The target was a glyoxalase/fosfomycin resistance/dioxygenase domain-containing protein from Paenibacillus.

Target sequence: MSQETKSILEKNIQFVFVPVKNMGRAVKFYSDILGLDLKPEPYGSLYNMDMNSPNIVLDSNLEEGFEPCKHPLFSFKANNLDDARALVIHAGGHARDIVSFGDISFFVFDDLDGNRIMVVDN
Starting binder, a nanobody, with residues numbered sequentially along the chain: QVQLVESGGGLVQAGGSLRLSCVVSGSSFSSNSMGWYRQAPGKQRELVAAIASWGTTYYVDSVKGRFTISKDNAKKTVYLQMNSLKPEDTADYFCNLVDVYEDNTDVWGQGTQVTVSS

The predicted pose of the binder on its target:
């Protein structure tokens, strides 16, 4: 008998849902920073980025008056934070300065809908 | 706005121990990465230890195995446990955070002096 017992929930994240107010601009923003091709329009209220796990789904099913969370929702990993930061800015995001504590480095950006996202290099 | 207050410095003989505390007031404590820096007279300030908001720690080589950074979320306090102290550890010690809620504002404490006698 194997000593490994699979949990009822697997120890991975399948999807991260990102709330967006305007699907068209959100699809372009995230596709640009992730280097993904755009799917053909028209877009529905859910857009699957078709990434490796964890995958991102953009979700425009928001009530009027929706306010994004002030906490970072999740983090991307980047091998070069300066390049990642420049890419986010070029795509129209609002990237903060890179913060470093020795080997620990990161920055935070806001996407076009005010979602706060962290980028780390470890 | 976030404010930091250090305490726990003092005079100690070589080989001794001290625990520094940095109490954080203001906005969210648990979401910010924090570091301990030190500055000896006539020298540049150097990072000694850090703890990322996601839990990863960093130590400068000269303190590895002797110093430990930790957080107590209930007390909103970051600690630096300093064991096996050496005269070269003598410095002003400062805690620091970058407040991601306030557009990456650098926040520094006033510092606490550590003096290690031989």
């Amino acid at each position: 008998m194997s000593q490994e017992t699979k949990s009822i929930l697997e120890k991975n994240i399948q999807f991260v849902f990102v709330p967006v107010k305007n699907m068209g601009r959100a699809v372009k923003f995230y596709s640009d920073i992730l280097g993904l091709d755009l799917k053909p329009e028209p877009y529905g209220s859910l857009y699957n980025m078709d990434m490796n796990s964890p995958n991102i789904v953009l979700d425009s099913n928001l009530e009027e008056g929706f306010e994004p969370c002030k906490h970072p929702l999740f983090s991307f990993k980047a091998n070069n934070l300066d390049d990642a930061r420049a890419l986010v800015i070029h795509a129209g995001g609002h990237a903060r300065d890179i913060v470093s504590f020795g080997d620990i480095s990161f920055f935070v950006f806001d996407d076009l809908d005010g979602n706060r996202i962290m980028v780390v290099d470890n | 706005q976030v404010q930091l207050v250090e305490s726990g410095g003092g005079l100690v003989q070589a080989g001794g121990s001290l625990r520094l505390s940095c109490v954080v007031s203001g906005s969210s404590f648990s979401s910010n990465s924090m570091g301990w820096y030190r500055q000896a007279p006539g020298k540049q300030r150097e990072l000694v230890a850090a703890i990322a908001s996601w839990g990863t720690t960093y130590y400068v080589d000269s303190v590895k195995g002797r110093f430990t950074i930790s957080k107590d979320n209930a007390k909103k306090t970051v600690y630096l446990q300093m064991n096996s102290l050496k005269p070269e550890d003598t410095a002003d010690y400062f805690c620091n955070l970058v407040d991601v809620y306030e557009d990456n504002t650098d926040v520094w404490g006033q510092g606490t002096q550590v003096t290690v006698s031989s």

Every structure, contact and affinity label below was computed, and none was measured in an experiment.

The first variant carried three edits to the starting design: Ser33Lys and Gly35Arg in CDR1, and Ala52Leu in CDR2. Together they were computed to be strongly unfavorable, and the starting design stayed the incumbent. In that design, Ser33 sat against target Phe101 and Phe106, Ala52 lay on target Ile104, and Gly35 came only marginally close to target Phe101. The variant gave no dependable placement on the target, so the new contacts are unknown. A plausible reason is that two positive charges were brought to a largely nonpolar patch, though the share of each edit cannot be separated.

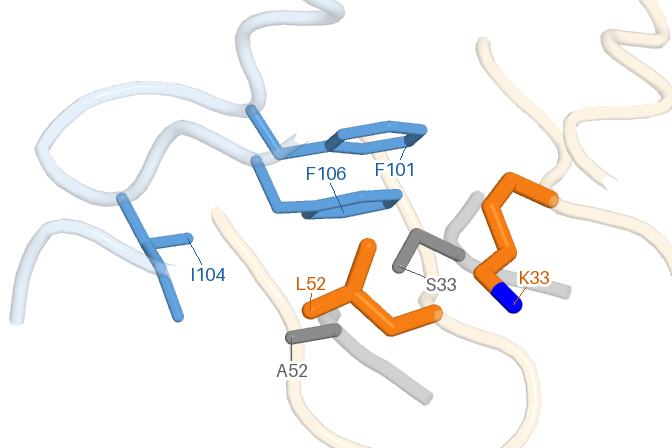
Close-up of Ser33Lys and Ala52Leu near target Phe101, Ile104 and Phe106, with old side chains in gray, new ones in orange and target residues in blue. Throughout, dashed lines are the polar contacts of just the one model drawn; the discussion ignores those that don't recur across predictions.

The second variant combined Ser28Ala in CDR1, Ala52Gly in CDR2 and Tyr101Phe in CDR3, again on the starting design. The set was expected to reduce affinity greatly, and the incumbent was unchanged. Before the edits, Ser28 had no lasting contact with the target, Ala52 rested on target Ile104, and Tyr101 lay against target Lys70 and His71 while hydrogen bonding to His71. No trustworthy bound arrangement emerged afterwards. Ala52Gly removed a small nonpolar side chain and Tyr101Phe removed a hydroxyl, and either loss may have contributed; the variant does not say which mattered.

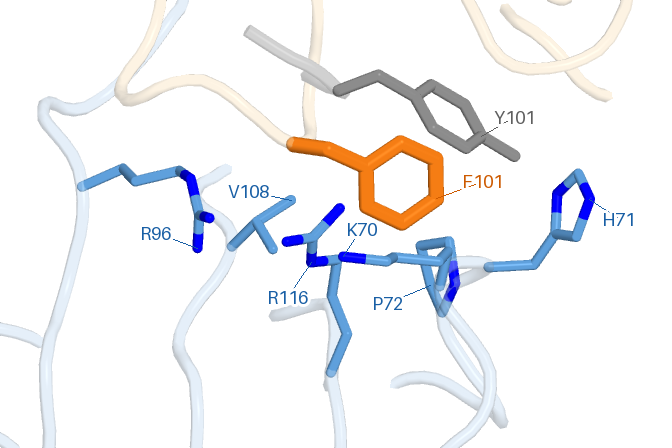
Close-up of Tyr101Phe, with the variant laid onto the earlier design's pose, near target Lys70, His71, Pro72, Arg96, Val108 and Arg116.

Three CDR2 edits made up the third variant: Ala50Tyr, Trp54Tyr and Tyr58Asn. This combination was computed to be highly unfavorable against the starting design, which remained the incumbent. Trp54 had the broadest set of contacts in CDR2, covering target Ile104, Phe106, Met118 and Val120. Ala50 touched target Phe101, and Tyr58 lay along target Gly102, Asp103 and Ile104. The edited binder could not be placed with confidence. The edits changed size or polarity at three contact positions at once, which probably disturbed the packing, but no single one can be blamed.

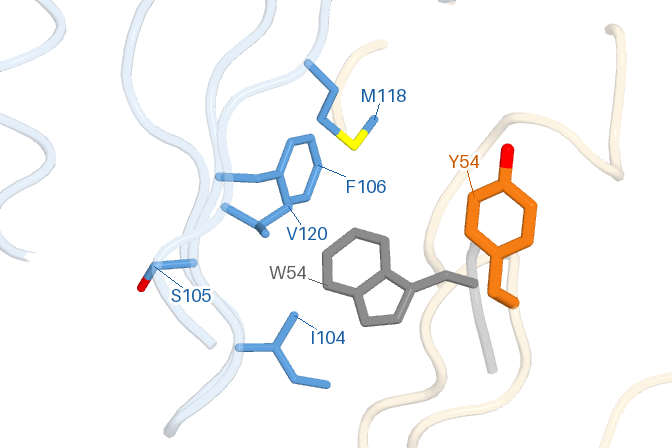
Close-up of Trp54Tyr, with the variant laid onto the earlier design's pose, near target Ile104, Ser105, Phe106, Met118 and Val120.

The fourth variant joined Ser31Phe in CDR1, Ser53Pro in CDR2 and Tyr101Phe in CDR3. Relative to the starting design it was computed to be favorable, and it became the new incumbent. Ser31 had made a hydrogen bond to target His71; Phe31 instead lay against target His71, Pro72 and Met118. Ser53 had hardly reached Met118, whereas Pro53 sat on target Phe106 and Met118. Tyr101 gave up its contacts with Lys70 and His71, including a hydrogen bond to His71, and Phe101 settled on target Pro72 and Arg116, with its backbone hydrogen bonding to target Arg96. There was a cost elsewhere: Ala52 and Tyr58 both lost contact with target Ile104, and Tyr58 also left Asp103. The likely gain was more nonpolar and aromatic surface in exchange for polar contacts, credited to the three edits jointly.

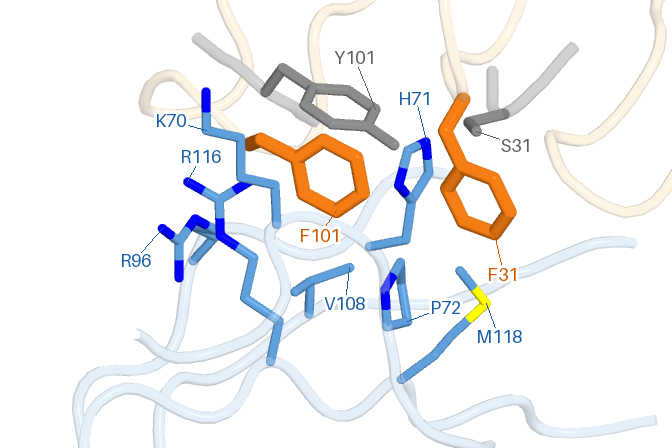
Close-up of Tyr101Phe and Ser31Phe near target Lys70, His71, Pro72, Arg96, Val108, Arg116 and Met118.

In the fifth variant, Trp54Ile in CDR2 was paired with Phe101Glu in CDR3. The pair was expected to reduce affinity sharply compared with the new incumbent, which was kept. There, Trp54 still covered target Ile104, Phe106, Met118 and Val120, while Phe101 rested on target Pro72 and Arg116. With both edits in place, the complex had no reliable predicted arrangement. Isoleucine is smaller than tryptophan and has no aromatic ring, so a loss of coverage is a reasonable inference. Glutamate might have been expected to suit the positively charged Arg116, but any such benefit did not rescue the pair.

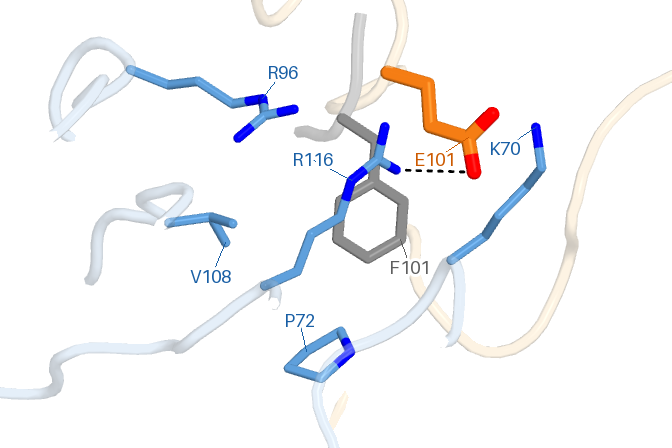
Close-up of Phe101Glu near target Lys70, Pro72, Arg96, Val108 and Arg116.

The sixth variant also altered CDR2, with Trp54Met and Tyr58Asn. It was computed to be markedly unfavorable, leaving the incumbent from the fourth variant in place. Trp54 held the same four target residues as before, and Tyr58 now lay against target Phe101 and Gly102. Neither replacement could be assigned dependable contacts. Methionine is nonpolar but lacks the broad aromatic surface of tryptophan, and asparagine is smaller and more polar than tyrosine. Both changes plausibly weakened the packing, in proportions that this pair leaves open.

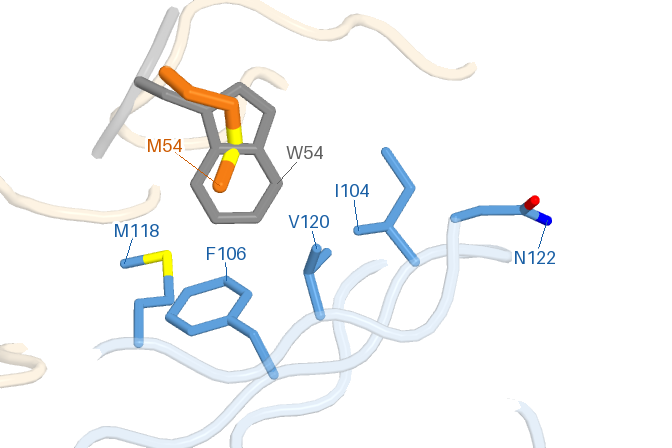
Close-up of Trp54Met near target Ile104, Phe106, Met118, Val120 and Asn122.

For the seventh variant, Ser33Leu in CDR1 was introduced with Pro53Ser in CDR2, the latter restoring the starting residue. The result was expected to reduce affinity by a large margin, and the incumbent stood. Ser33 had been in contact with target Phe101 and Phe106, and Pro53 with target Phe106 and Met118. The altered binder had no well-defined position on the target. Losing the nonpolar proline surface may have hurt, and leucine is much bulkier than serine in what may be a confined spot, but the two effects were not separated.

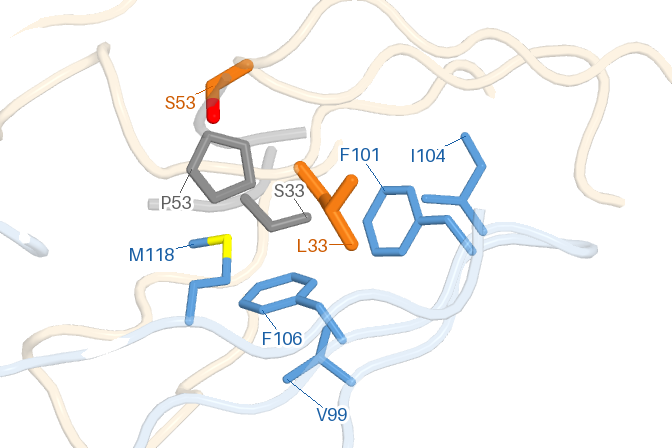
Close-up of Ser33Leu and Pro53Ser near target Val99, Phe101, Ile104, Phe106 and Met118.

The eighth variant held a single edit, Gly35Pro, in CDR1. It was computed to be favorable relative to the incumbent and replaced it. Glycine at this position had no stable contact with the target, while Pro35 sat against target Phe101. Ala52 also regained its contact with target Ile104, although the backbone hydrogen bond from the binder's Val100 to target Arg96 disappeared. Because nothing else was changed, the improvement belongs to this edit. The simplest explanation is that proline supplied nonpolar surface where glycine had no side chain to offer.

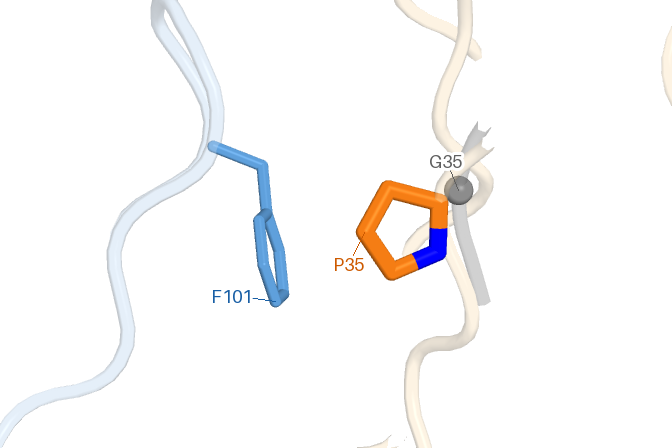
Close-up of Gly35Pro near target Phe101.

Next came Ser33Leu and Pro35Gly in CDR1 with Phe101Tyr in CDR3, the last two returning to starting residues. This ninth variant was computed to be strongly unfavorable, so the design carrying Pro35 stayed the incumbent. Here the complex could be modelled. Leu33 kept the contact with target Phe101 that Ser33 had made, but Gly35 touched nothing consistently. Tyr101 moved from target Pro72 and Val108 to Lys70 and His71, gained a hydrogen bond to His71, stayed on Arg116 and lost the backbone hydrogen bond to Arg96. Pro53 came away from target Phe106 and Met118, and Ala52 exchanged Ile104 for Phe101. The loss of nonpolar contacts at several positions fits the result, and the recovered hydrogen bond evidently did not offset it.

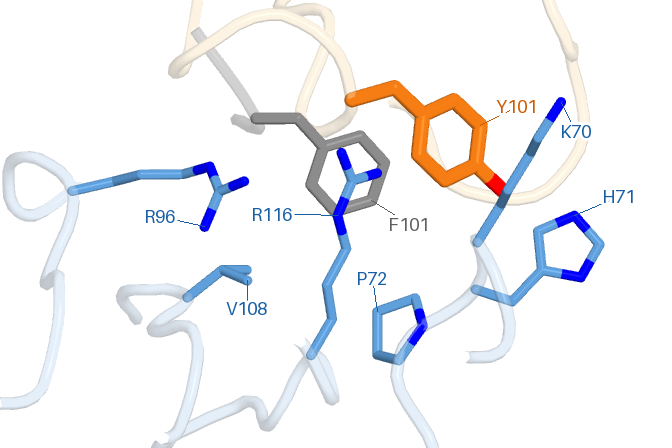
Close-up of Phe101Tyr near target Lys70, His71, Pro72, Arg96, Val108 and Arg116.

The tenth variant tested Thr56Ile in CDR2 together with Phe101Tyr in CDR3. It was expected to reduce affinity, though less severely than the ninth, and the incumbent was retained. Residue 56 made only marginal contact with target Ile104 before and after the edit. Tyr101 kept every contact that Phe101 had: target Pro72, Val108 and Arg116, plus the backbone hydrogen bond to Arg96. The contacts therefore do not explain the decline. The tyrosine hydroxyl may be poorly accommodated there, but Thr56Ile could equally be responsible.

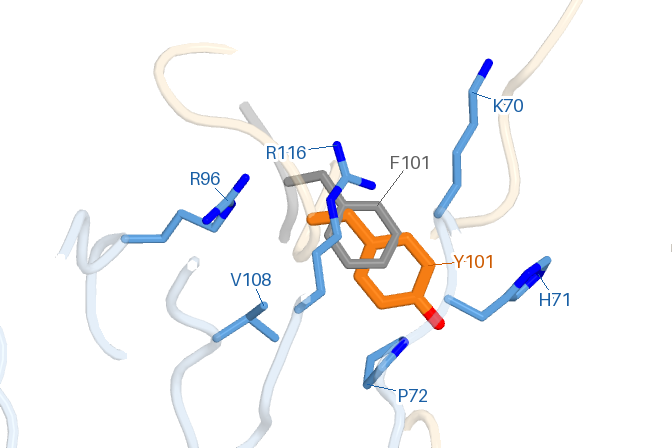
Close-up of Phe101Tyr near target Lys70, His71, Pro72, Arg96, Val108 and Arg116.

Ala50Leu, in CDR2, was the only edit in the eleventh variant. It was computed to be highly unfavorable, and the incumbent did not change. Both the old alanine and the new leucine lay against target Phe101, so the local contact survived. The losses were at neighboring positions: Ala52 left target Ile104 and Tyr58 left Gly102. Leucine is larger than alanine, and the extra bulk probably displaced the surrounding loop contacts.

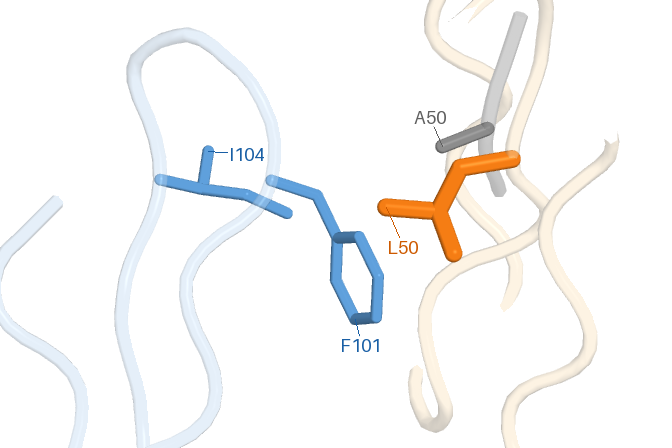
Close-up of Ala50Leu near target Phe101 and Ile104.

The twelfth variant brought together Phe31Gly in CDR1 with Trp54Phe and Tyr58Phe in CDR2. Against the incumbent with Pro35, it was computed to be unfavorable and was not carried forward. Phe31 had covered target His71 and Pro72; Gly31 had no steady contact. Phe54 still reached all four residues that Trp54 had touched, namely target Ile104, Phe106, Met118 and Val120. Phe58 kept Gly102 but traded Ile104 for Phe101, and Ala52 also lost Ile104. Removing the aromatic side chain at position 31 is one likely contributor, and the smaller ring at 54 may be another.

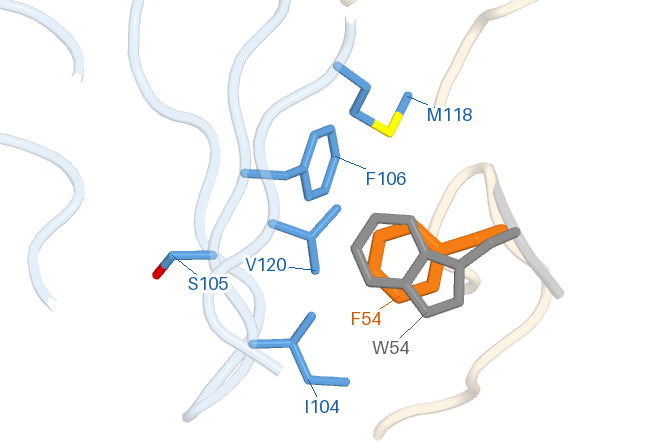
Close-up of Trp54Phe near target Ile104, Ser105, Phe106, Met118 and Val120.

In the thirteenth variant, Trp54Leu in CDR2 stood alone. The edit was expected to reduce affinity greatly, and the incumbent was kept. Trp54 had continued to cover target Ile104, Phe106, Met118 and Val120, but with leucine the binder had no credible predicted placement. Since this was the sole change, the damage can be assigned to it. Leucine is nonpolar yet smaller and not aromatic, which suggests that greasiness alone was insufficient at this position.

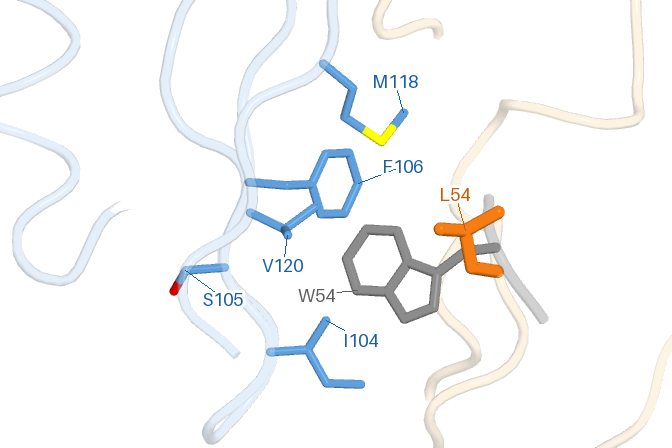
Close-up of Trp54Leu near target Ile104, Ser105, Phe106, Met118 and Val120.

The fourteenth variant made one conservative edit in CDR3, Val98Ile. It was computed to be neutral, neither better nor worse to any clear degree, and the incumbent was left as it was. Val98 had brushed against target Val99 and Phe101, and Ile98 made fuller contact with the same two residues. The added methylene group increased local packing, but the prediction showed no corresponding benefit.

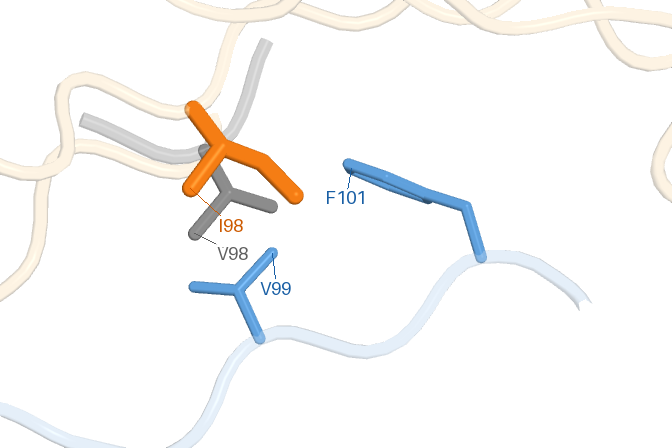
Close-up of Val98Ile near target Val99 and Phe101.

Ser33Pro in CDR1 and Tyr58Trp in CDR2 formed the fifteenth variant. The pair was expected to enhance affinity over the incumbent, and it was carried forward as the new one. Ser33 had contacted target Phe101; Pro33 contacted both Phe101 and Phe106. Trp58 kept the contacts of Tyr58 with target Gly102 and Ile104. In CDR3, the side chain of the binder's Asp103 gained a hydrogen bond to the backbone of target Asp97. Extra nonpolar surface from proline and tryptophan is a reasonable explanation, but the benefit cannot be divided between them.

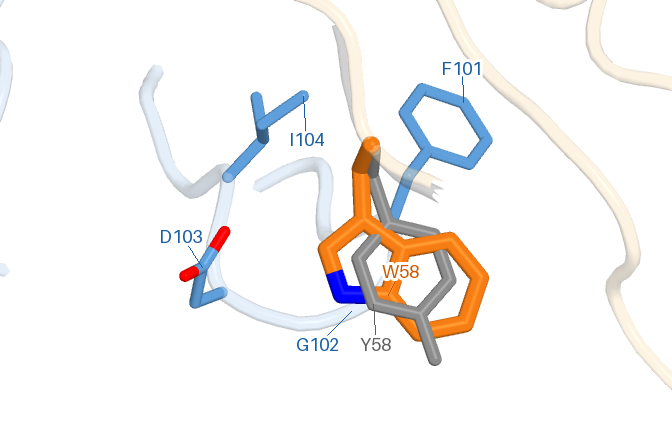
Close-up of Tyr58Trp near target Phe101, Gly102, Asp103 and Ile104.

The sixteenth variant placed a positive charge in CDR3 through Thr105Lys. Its computed effect was negligible, and the incumbent from the fifteenth variant remained. Neither threonine nor lysine at position 105 had a lasting contact with the target. With no target residue within reach, the absence of a clear effect is unsurprising.

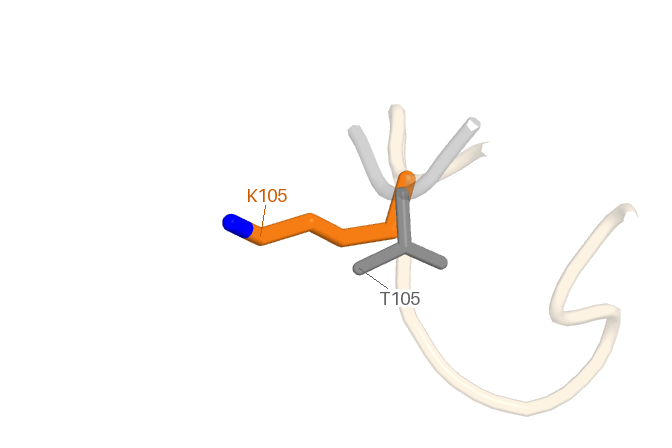
Close-up of Thr105Lys, with no target residue close enough to be drawn.

Phe29Glu, in CDR1, was the seventeenth variant. It was computed to be essentially neutral, so the incumbent was not replaced. Phe29 had no steady contact with the target, whereas Glu29 formed a salt bridge with target Arg116, a sensible match of opposite charges. At the same time, Pro33 lost its contact with target Phe106. The gain and the loss may have roughly cancelled, although the contacts alone cannot prove it.

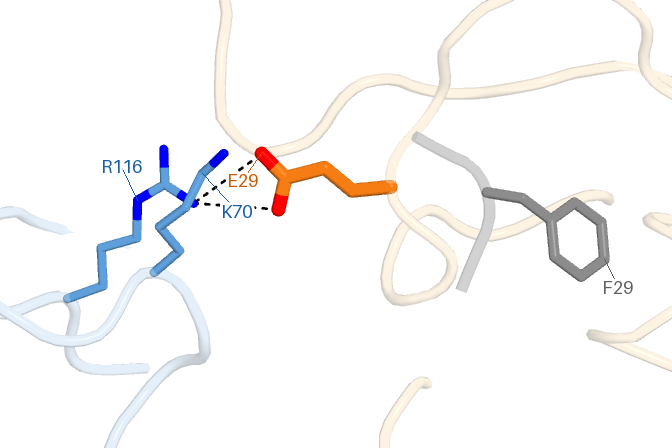
Close-up of Phe29Glu near target Lys70 and Arg116.

The eighteenth variant trimmed one CDR2 side chain with Ile51Val. No clear change in affinity was expected, and the incumbent stayed. Ile51 had no consistent contact with the target, and Val51 came only marginally near target Ile104. The two residues are similar in size and nonpolar character, which fits the flat result.

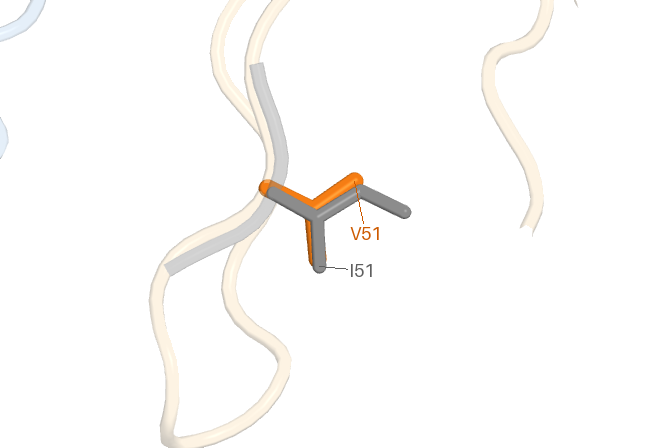
Close-up of Ile51Val, with no target residue close enough to be drawn.

The nineteenth variant changed three contact positions: Pro33Leu in CDR1, Pro53Thr in CDR2 and Val100Leu in CDR3. Together the edits were computed to be strongly unfavorable, and the incumbent was retained. Pro33 had rested on target Phe101 and Phe106, Pro53 on Phe106 and Met118, and Val100 on Phe106 and Val108. All three therefore met at target Phe106. No convincing bound arrangement was obtained for the edited binder. Changes in side-chain size around this shared residue may have upset the packing, but the individual contributions remain unknown.

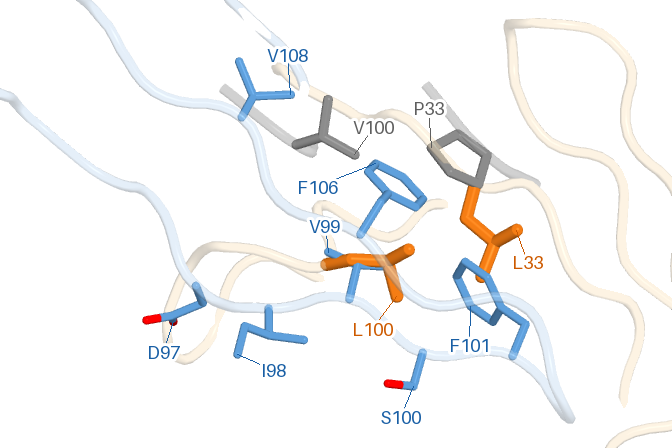
Close-up of Val100Leu and Pro33Leu, with the variant laid onto the earlier design's pose, near target Asp97, Ile98, Val99, Ser100, Phe101, Phe106 and Val108.

The overall best was the fifteenth variant, which carried Ser31Phe, Ser33Pro, Gly35Pro, Ser53Pro, Tyr58Trp and Tyr101Phe relative to the start. It was computed to be far more favorable than the starting design, with moderate confidence in its predicted interface.

Best design: QVQLVESGGGLVQAGGSLRLSCVVSGSSFSFNPMPWYRQAPGKQRELVAAIAPWGTTWYVDSVKGRFTISKDNAKKTVYLQMNSLKPEDTADYFCNLVDVFEDNTDVWGQGTQVTVSS

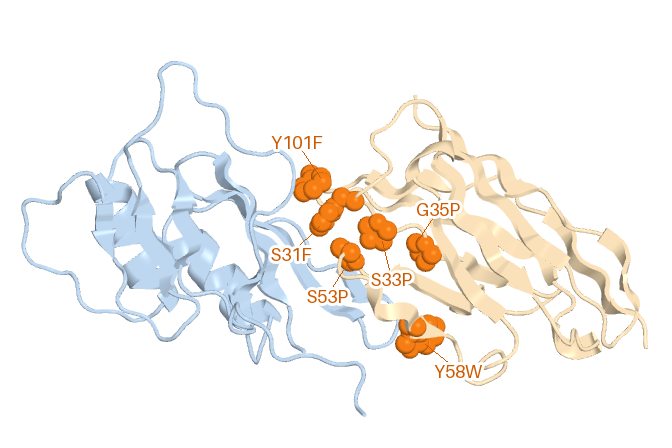
The whole final complex, with the target in pale blue, the binder in pale orange and the side chains that differ from the start as orange spheres.

Taken together, the predictions favor a binder that covers the target's nonpolar strand surface, centered on target Phe101, Ile104, Phe106, Met118 and Val120, with closely fitted nonpolar side chains. Binder position 54 appears to need tryptophan. Leucine alone was computed to be very damaging, and every variant with tyrosine, isoleucine, methionine or phenylalanine there also fell behind, although those carried other edits. Position 50 favors a small residue such as alanine, since leucine alone was strongly unfavorable. Alanine is also the safer choice at 52, where glycine and leucine appeared only in failed combinations.

Proline at position 35 has the clearest support among the favorable edits, because it was tested alone. Proline at 33 and 53 is favored more tentatively, as both arrived with other edits. At 33, lysine and leucine appeared only in losing sets, so nonpolar character by itself does not seem to be enough. At 58, a large aromatic residue is preferred, with tryptophan in the best design and asparagine in two strongly unfavorable sets.

Near target His71, Pro72 and Arg116, the predictions lean toward phenylalanine at binder positions 31 and 101. The evidence at 101 is mixed: phenylalanine appeared in one failed set as well as in the favorable one, and the returns to tyrosine were never tested alone. Valine served well at 98 and 100; isoleucine at 98 made no clear difference, while leucine at 100 was seen only in a failed set. The binder's Asp103 was never varied. Its side chain hydrogen bonds to the backbone of target Asp97, but it also places like charges close together.

The main things to avoid are shrinking Trp54, enlarging Ala50, and bringing charged or poorly fitting side chains to the nonpolar center. Edits at 29, 51 and 105 had little computed effect, and even a new salt bridge from position 29 to target Arg116 brought no clear gain. On these predictions, well-fitted nonpolar contact counted for more than added polar contacts.